Mutating a minibinder against ribosomal protein bL12

The binder covers a mostly helical surface on large ribosomal subunit protein bL12 from Streptococcus pyogenes serotype M5, where valine, isoleucine and leucine side chains lie among several lysines and an arginine. All structures and mutational effects described here are computed from models of the interface, not measured.

Target sequence: MALNIENIIAEIKEASILELNDLVKAIEEEFGVTAAAPVAAAAAGGAEEAAKDSFDVELTSAGDKKVGVIKAVREITGLGLKEAKGLVDGAPANVKEGVAAAEAEEIKAKLEEAGATITLK

Starting binder, 94 residues: SAAMEIAARMYRMMEILLDVADIEDPRISKLLIKMMKLTDALERGEESIFTILRNFESALNEIFEIDKSEKMLKARPELEREMEKMYEIARRNN

Computed backbone of the complex, before any changes:
């Protein structure tokens, strides 16, 4: 049976990070290879879930737009204003800990759009 | 304490302002930073409560003059009511 690339892409788009990790492991076992060589090259543009499973999102600096950064921290964390302001005033500080790569990138993008400097650790 | 109760109300008011005010306007952003610094000063006991409240109210009124949006106009009565409550607490406790 020939590969139907469009169906494979559709299923990958529907899959969770855990399901993709399981797929990678099954491919490794079936073909006797490690994900580092062939699958990592194929996935390099699309996914980080196989390489690292969690990130801490550090607010390194609030920059010149402190109010917008505080608002974004409130929205991301659910903290009240006093707590969010304290976190921003205490930078560098972690905004979130132990989040998946996709979530970490989303948080980073939102905070950088607000004017912050972010480090993923 | 009276300072803690007033600080909690100041934070509530600033949360309302974050939701309704045009915080992309640098004038409003600077006034909000000033209001946050006044709340810090209150919590640290650095100035009299009445001096802090007058400066907080002045910053609030400047925001009202800049931001004439319908959302801000709808929020004004609650914000002004909170200012009066804070003054009442301050008078009751000296």
């Amino acid at each position: 049976m020939a590969l139907n690339i469009e169906n494979i892409i559709a299923e990958i788009k529907e899959a969770s990070i855990l399901e993709l990790n399981d797929l990678v492991k099954a491919i490794e076992e079936e073909f006797g290879v490690t994900a580092a060589a062939p699958v990592a090259a194929a996935a390099a543009g699309g996914a980080e879930e196989a390489a690292k499973d969690s990130f801490d999102v550090e607010l390194t600096s609030a920059g010149d737009k402190k109010v917008g950064v505080i608002k974004a921290v409130r929205e991301i964390t659910g903290l009240g204003l006093k707590e969010a302001k304290g976190l921003v005033d205490g930078a560098p500080a972690n905004v979130k800990e132990g989040v998946a790569a996709a979530e970490a990138e989303e948080i980073k993008a939102k905070l950088e759009e607000a004017g912050a400097t972010i480090t993923l650790k | 304490s009276a300072a803690m109760e007033i600080a909690a109300r100041m934070y509530r008011m600033m949360e309302i302002l974050l939701d309704v005010a045009d915080i992309e306007d640098p004038r409003i952003s600077k006034l909000l930073i000033k209001m946050m610094k006044l709340t810090d000063a209150l919590e640290r006991g650095e100035e009299s409560i009445f001096t802090i409240l007058r400066n907080f109210e002045s910053a609030l009124n400047e925001i009202f003059e800049i931001d004439k949006s319908e959302k801000m106009l709808k929020a004004r009565p609650e914000l002004e009511r909170e200012m009066e409550k804070m003054y009442e607490i301050a008078r009751r406790n000296n």

The binder meets this surface with helix 1, helix 2 and the loop between them. Every mutation is in the binder. Each mutant is made from and compared with the current lead, which is initially the starting design, and its mutations are kept only if it becomes the lead.

1. What does Y11Q/L18Y do in helix 1? Result: Predicted affinity falls sharply. In the current lead, Tyr11 rests against target Leu81 and Lys82, while Leu18 touches Leu81 and hydrogen-bonds through its backbone to target Lys71. The mutant cannot be placed reliably, so the loss of a ring at 11 cannot be separated from the gain of one at 18.

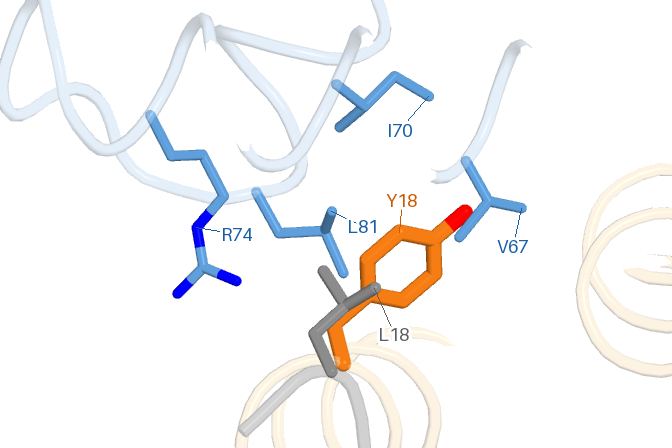
L18Y is shown near target Val67, Ile70, Arg74 and Leu81, with the old side chain gray, the new one orange and target residues blue. The close-ups each come from a single predicted structure, whose polar contacts are dashed; the discussion ignores those that don't recur across predictions.

2. How does D40G/E43K fare in helix 2? Result: The pair is predicted to be deleterious. Binder Asp40 and Glu43 form salt bridges with target Lys85 and Lys82, respectively. The new arrangement is uncertain, but removing both acids and adding a positive charge probably suits these lysines poorly.

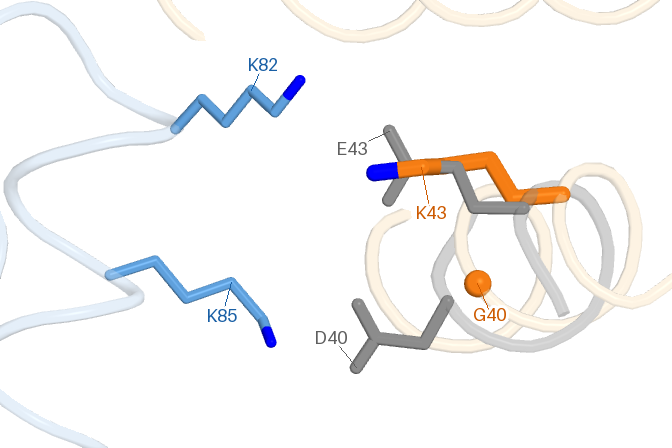
E43K and D40G are shown with target Lys82 and Lys85.

3. What follows from M14R/L32Y, one mutation in each contacting helix? Result: It is expected to hurt. Binder Met14 grazes target Leu81, and Leu32 lies against target Val67. No dependable model of the new complex emerges, though a charge and a larger ring may be poor partners for these aliphatic side chains.

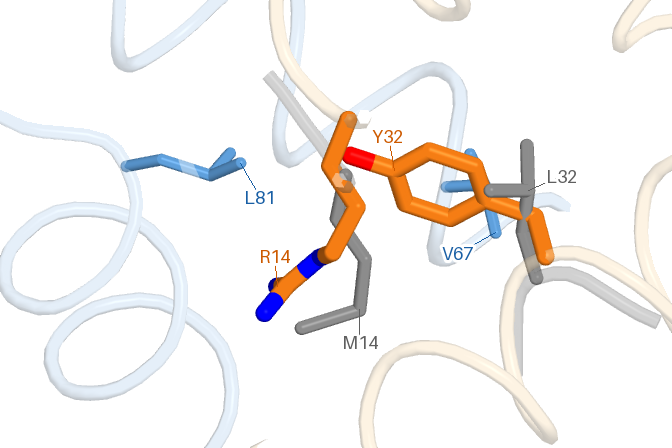
L32Y and M14R appear beside target Val67 and Leu81.

4. What happens with I23M/L32R, in the loop and helix 2? Result: Predicted affinity drops steeply. Binder Ile23 and Leu32 both cover target Val67, with Ile23 also reaching target Lys71. The mutant's contacts are unresolved, but placing arginine in this nonpolar cluster is a plausible cost.

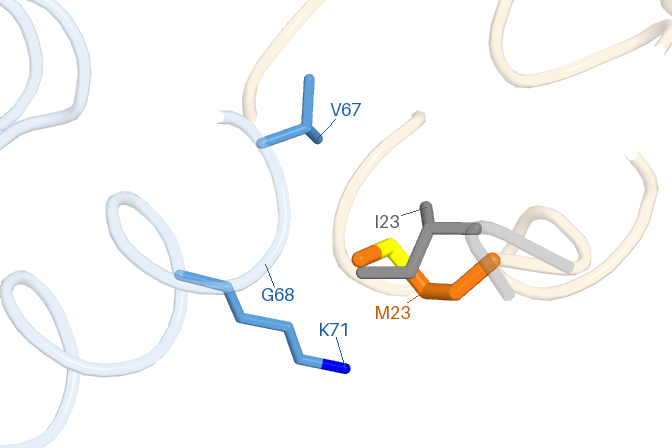
I23M is drawn with target Val67, Gly68 and Lys71.

5. What is the effect of D19E/M86A, in helices 1 and 4? Result: Predicted affinity rises greatly, and this mutant becomes the current lead. Binder residue 19 only brushes target Arg74 before and after, and binder residue 86 has no steady contact, so their own contacts do not explain the gain. In the new lead, binder Glu15 forms a salt bridge with Arg74 and Met14 sits against target Leu81, which may reflect an indirect effect.

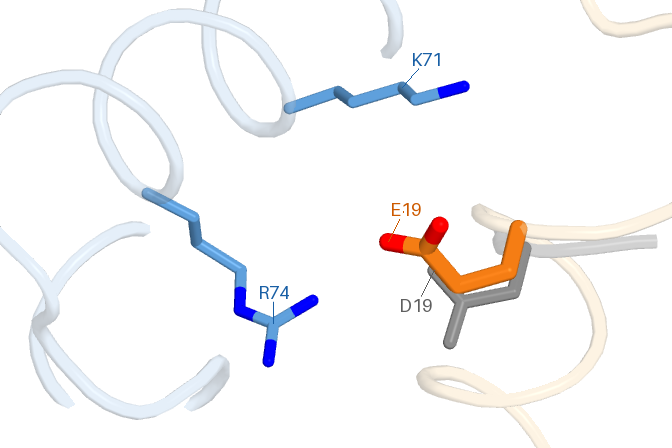
D19E is shown near target Lys71 and Arg74.

6. How does the interface respond to I23V/R27K, in the loop and helix 2? Result: The pair is predicted to be roughly neutral and is not kept. The smaller Val23 still touches target Val67 but lets go of target Lys71, suggesting that the latter contact is dispensable. Neither side chain at binder position 27 engages the target steadily.

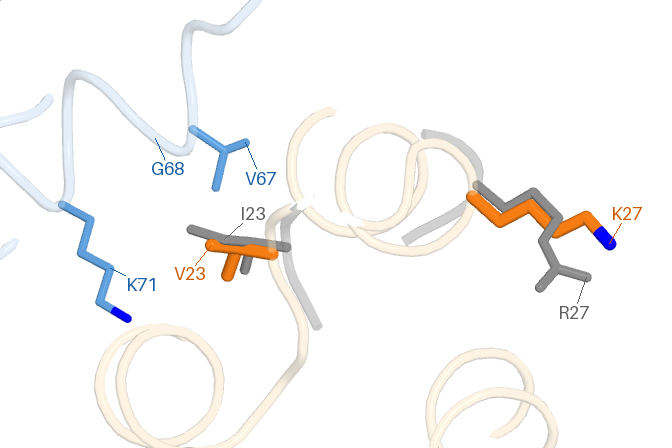
I23V and R27K appear with target Val67, Gly68 and Lys71.

7. What does D40Y/E43V do in helix 2? Result: It is expected to hurt badly. The binder's placement becomes uncertain. Neither new side chain can form the former salt bridges to target Lys85 and Lys82, which is a likely reason.

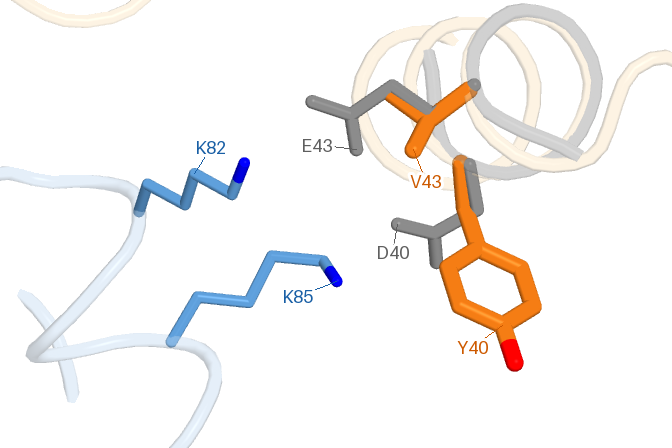
D40Y and E43V are laid onto the earlier design's pose, beside target Lys82 and Lys85.

8. How does E15D/D40N fare across helices 1 and 2? Result: It is predicted to be strongly deleterious. Asp15 keeps the salt bridge to target Arg74 but loses Glu15's packing and hydrogen bond with target Leu81, presumably because it is too short. Asn40 merely grazes target Lys85, where Asp40 made a salt bridge. Binder Glu19 also comes near the like-charged target Glu75.

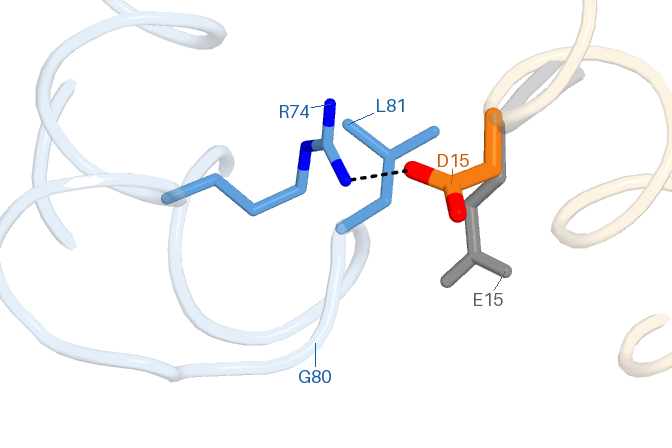
E15D is drawn with target Arg74, Gly80 and Leu81.

9. What comes of M14I/M36L, in the same two helices? Result: Predicted affinity falls. Ile14 maintains contact with target Leu81, although binder Leu18 loses it. Met36 spans target Ile70 and Lys85, whereas Leu36 reaches only Lys85. Methionine's longer, flexible chain may fill this space better.

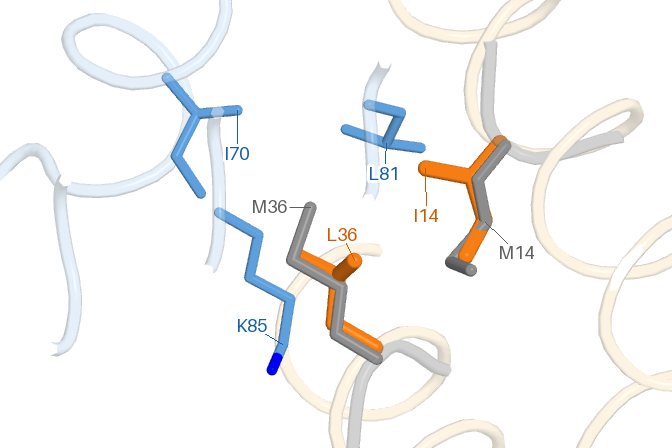
M36L and M14I are shown with target Ile70, Leu81 and Lys85.

10. What happens in helix 1 with M14I/E19D? Result: This pair is expected to hurt greatly. Residue 14 still lies against target Leu81 and residue 19 still skims target Arg74, so the contacts offer no explanation. Together with mutant 5, this hints that glutamate is preferable at 19, though neither mutant changes that position alone.

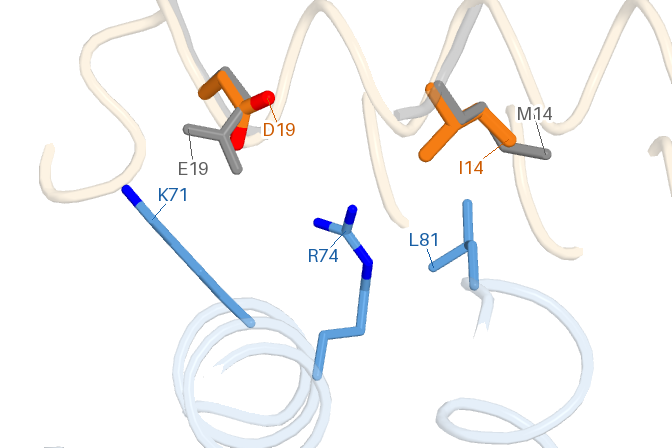
M14I and E19D appear near target Lys71, Arg74 and Leu81.

11. What is the effect of L32D/D40I in helix 2? Result: A large fall in affinity is predicted. There is no trustworthy model of the new contacts, but both swaps look mismatched. An acid replaces the leucine against target Val67, and a hydrocarbon replaces the acid paired with target Lys85.

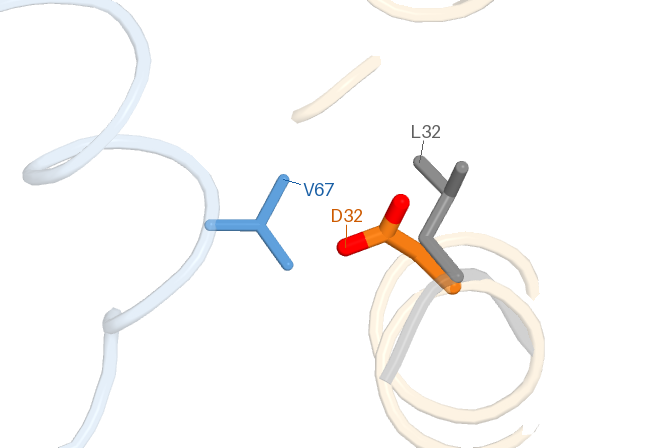
L32D is overlaid on the earlier design's pose, next to target Val67.

12. How does Y11W/I23W fare in helix 1 and the loop? Result: It is predicted to be highly deleterious. Both tryptophans keep the old partners, with Trp11 adding target Lys85 and Trp23 adding target Gly68. Binder Leu18 and Met36 gain packing too. However, Leu18 loses its backbone hydrogen bond to target Lys71, Met14 leaves target Leu81, and Glu15 stops packing against target Arg74. The large rings may displace their neighbors.

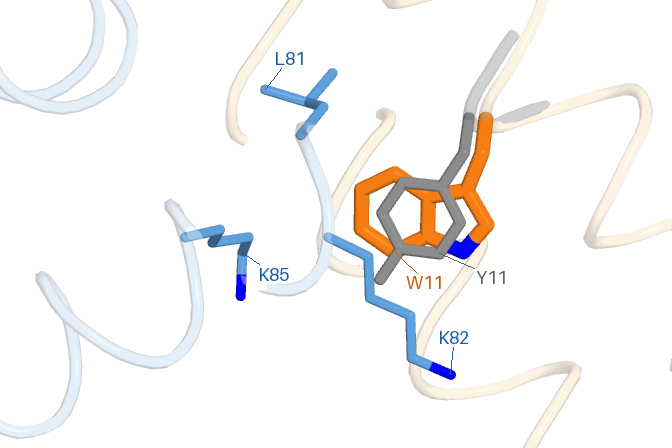
Y11W is shown with target Leu81, Lys82 and Lys85.

13. What follows from E19R/D40P, in helices 1 and 2? Result: Predicted affinity falls far below that of the current lead. Residue 19 trades a glancing contact with target Arg74 for one with target Lys71, and Pro40 gives up the salt bridge to target Lys85. Proline may also distort helix 2, while arginine brings positive charge toward a basic surface.

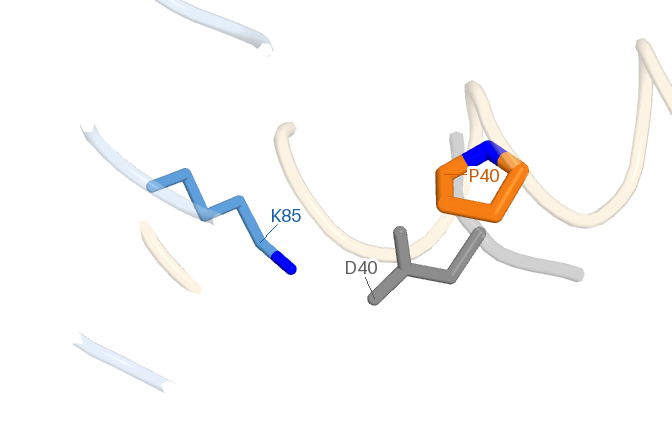
D40P is drawn beside target Lys85.

14. What does Y11D/E24Y do in helix 1 and the loop? Result: It is expected to hurt severely. Binder Glu24 has no steady contact to lose, whereas Tyr11 covers target Leu81 and Lys82. The mutant has no reliable placement, but a small acid probably cannot replace that ring's packing.

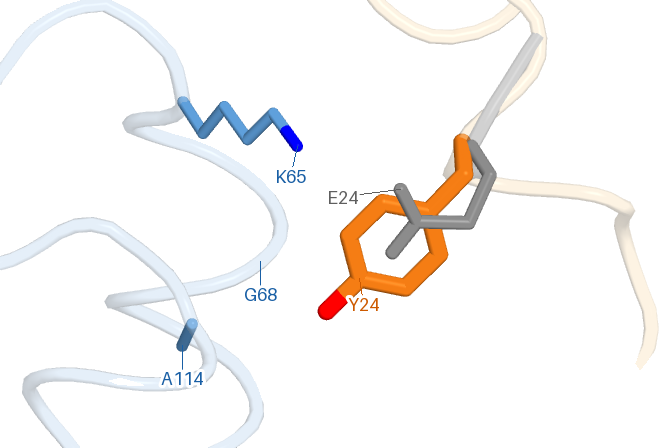
E24Y is laid onto the earlier design's pose, with target Lys65, Gly68 and Ala114.

15. How does the interface respond to E15P/D40E, in helices 1 and 2? Result: Predicted affinity falls sharply. Glu40 preserves the salt bridge to target Lys85. Pro15 still touches target Arg74 but loses the salt bridge to it and the hydrogen bond to target Leu81. Binder Tyr11 and Leu18 also leave Leu81 as Met36 moves onto it, and Ile23 leaves target Lys71, suggesting that proline unsettles helix 1.

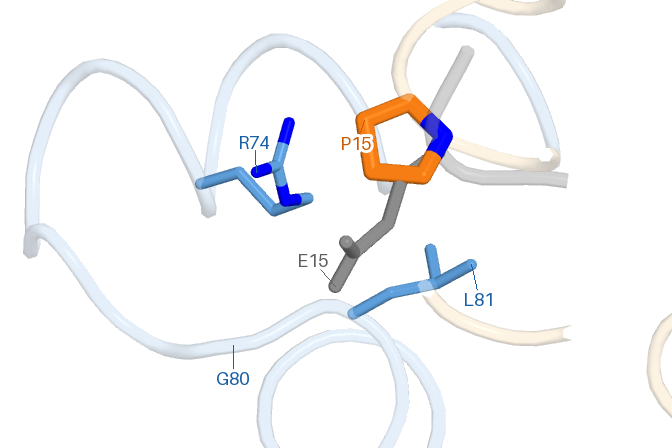
E15P appears with target Arg74, Gly80 and Leu81.

16. What comes of L18F/E43R, in helices 1 and 2? Result: The pair is predicted to be strongly deleterious. Phe18 packs more broadly than leucine, against target Val67, Ile70, Lys71 and Leu81, but lacks the backbone hydrogen bond to Lys71. Arg43 replaces the salt bridge to target Lys82 with adjacent positive charges, which may outweigh any packing gain.

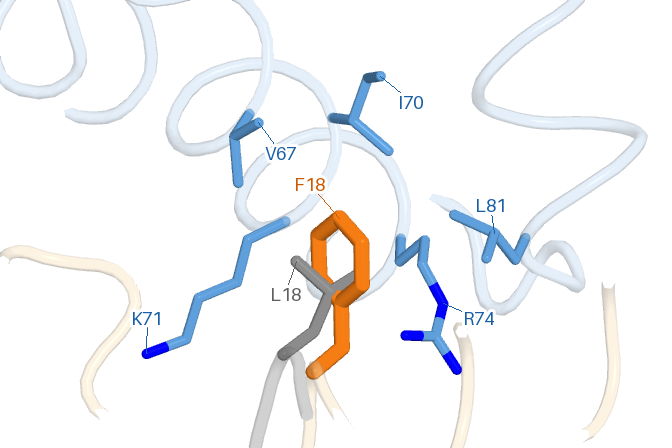
L18F is shown among target Val67, Ile70, Lys71, Arg74 and Leu81.

17. What happens with M14W/D40Y, again in helices 1 and 2? Result: It is expected to hurt greatly. The complex cannot be modelled with confidence. Tyr40 lacks the charge that pairs with target Lys85, and Trp14 may be too bulky for methionine's place against target Leu81.

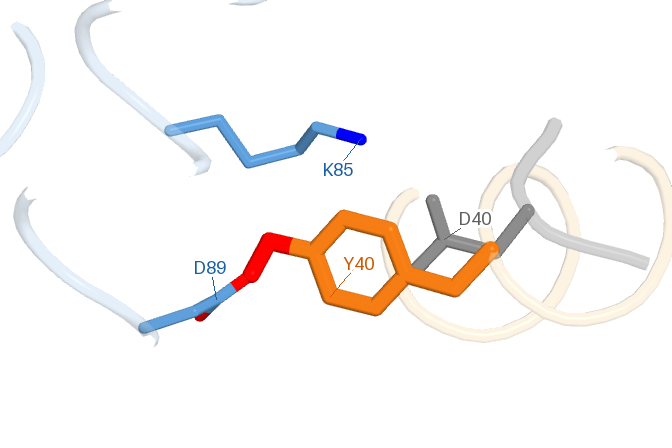
D40Y is drawn with target Lys85 and Asp89.

18. How does L18Y/R44N fare across helices 1 and 2? Result: It is predicted to be beneficial and becomes the current lead. Tyr18 gives up leucine's backbone hydrogen bond to target Lys71, but packs against target Val67, Ile70, Lys71 and Leu81 and hydrogen-bonds to the Val67 backbone. Binder Tyr11 gains target Lys85, while Met14 and Glu15 lose packing against target Leu81 and Arg74, respectively. Residue 44 has no steady contact in either form, so Tyr18 is the likelier contributor, though it is never tested alone. By inference, Y11Q may be the liability in mutant 1.

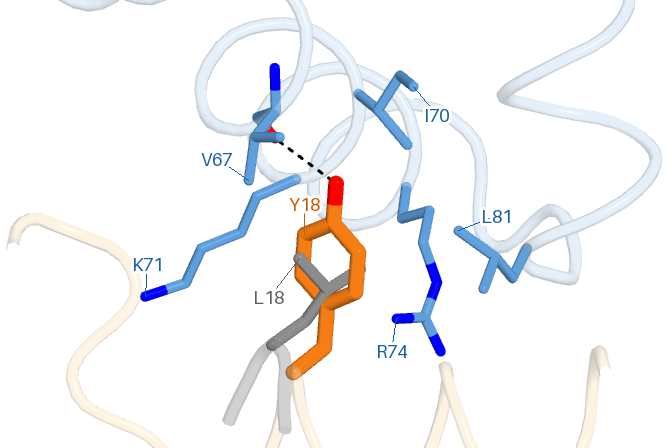
L18Y is shown among target Val67, Ile70, Lys71, Arg74 and Leu81.

The best design overall is mutant 18, which carries L18Y/D19E/R44N/M86A. Its interface is modelled with confidence, and its predicted affinity is far above that of the starting design.

Final binder: SAAMEIAARMYRMMEILYEVADIEDPRISKLLIKMMKLTDALENGEESIFTILRNFESALNEIFEIDKSEKMLKARPELEREMEKAYEIARRNN

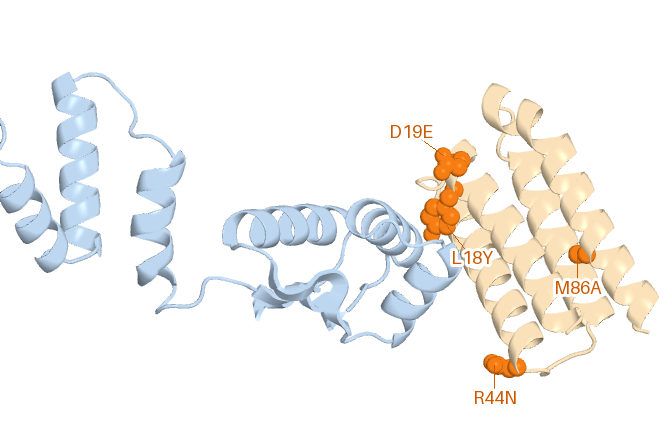
The final complex is shown with the target pale blue, the binder pale orange and the side chains that differ from the start as orange spheres.

The predictions favor a binder that covers the target's nonpolar patch and meets the nearby lysines with acids. In binder helix 1, they favor Tyr11 over target Leu81 and Lys82, a tyrosine at 18 that both packs and hydrogen-bonds, and a glutamate at 15 long enough to reach the Leu81 backbone. Binder Ile23, Leu32 and Ile33 supply aliphatic cover for target Val67, with valine apparently tolerated at 23, and binder Met36 spans target Ile70 and Lys85. Acids at binder positions 40 and 43 pair with target Lys85 and Lys82. Binder Glu19 and Ala86 are favored together, for reasons their own contacts leave unclear.

Because the mutations come in pairs, individual liabilities are inferred. The predictions argue against removing or reversing the acidic charges at 40 and 43, putting a charge at 32, replacing Tyr11 with a small polar residue, and introducing tryptophan or proline at the interface.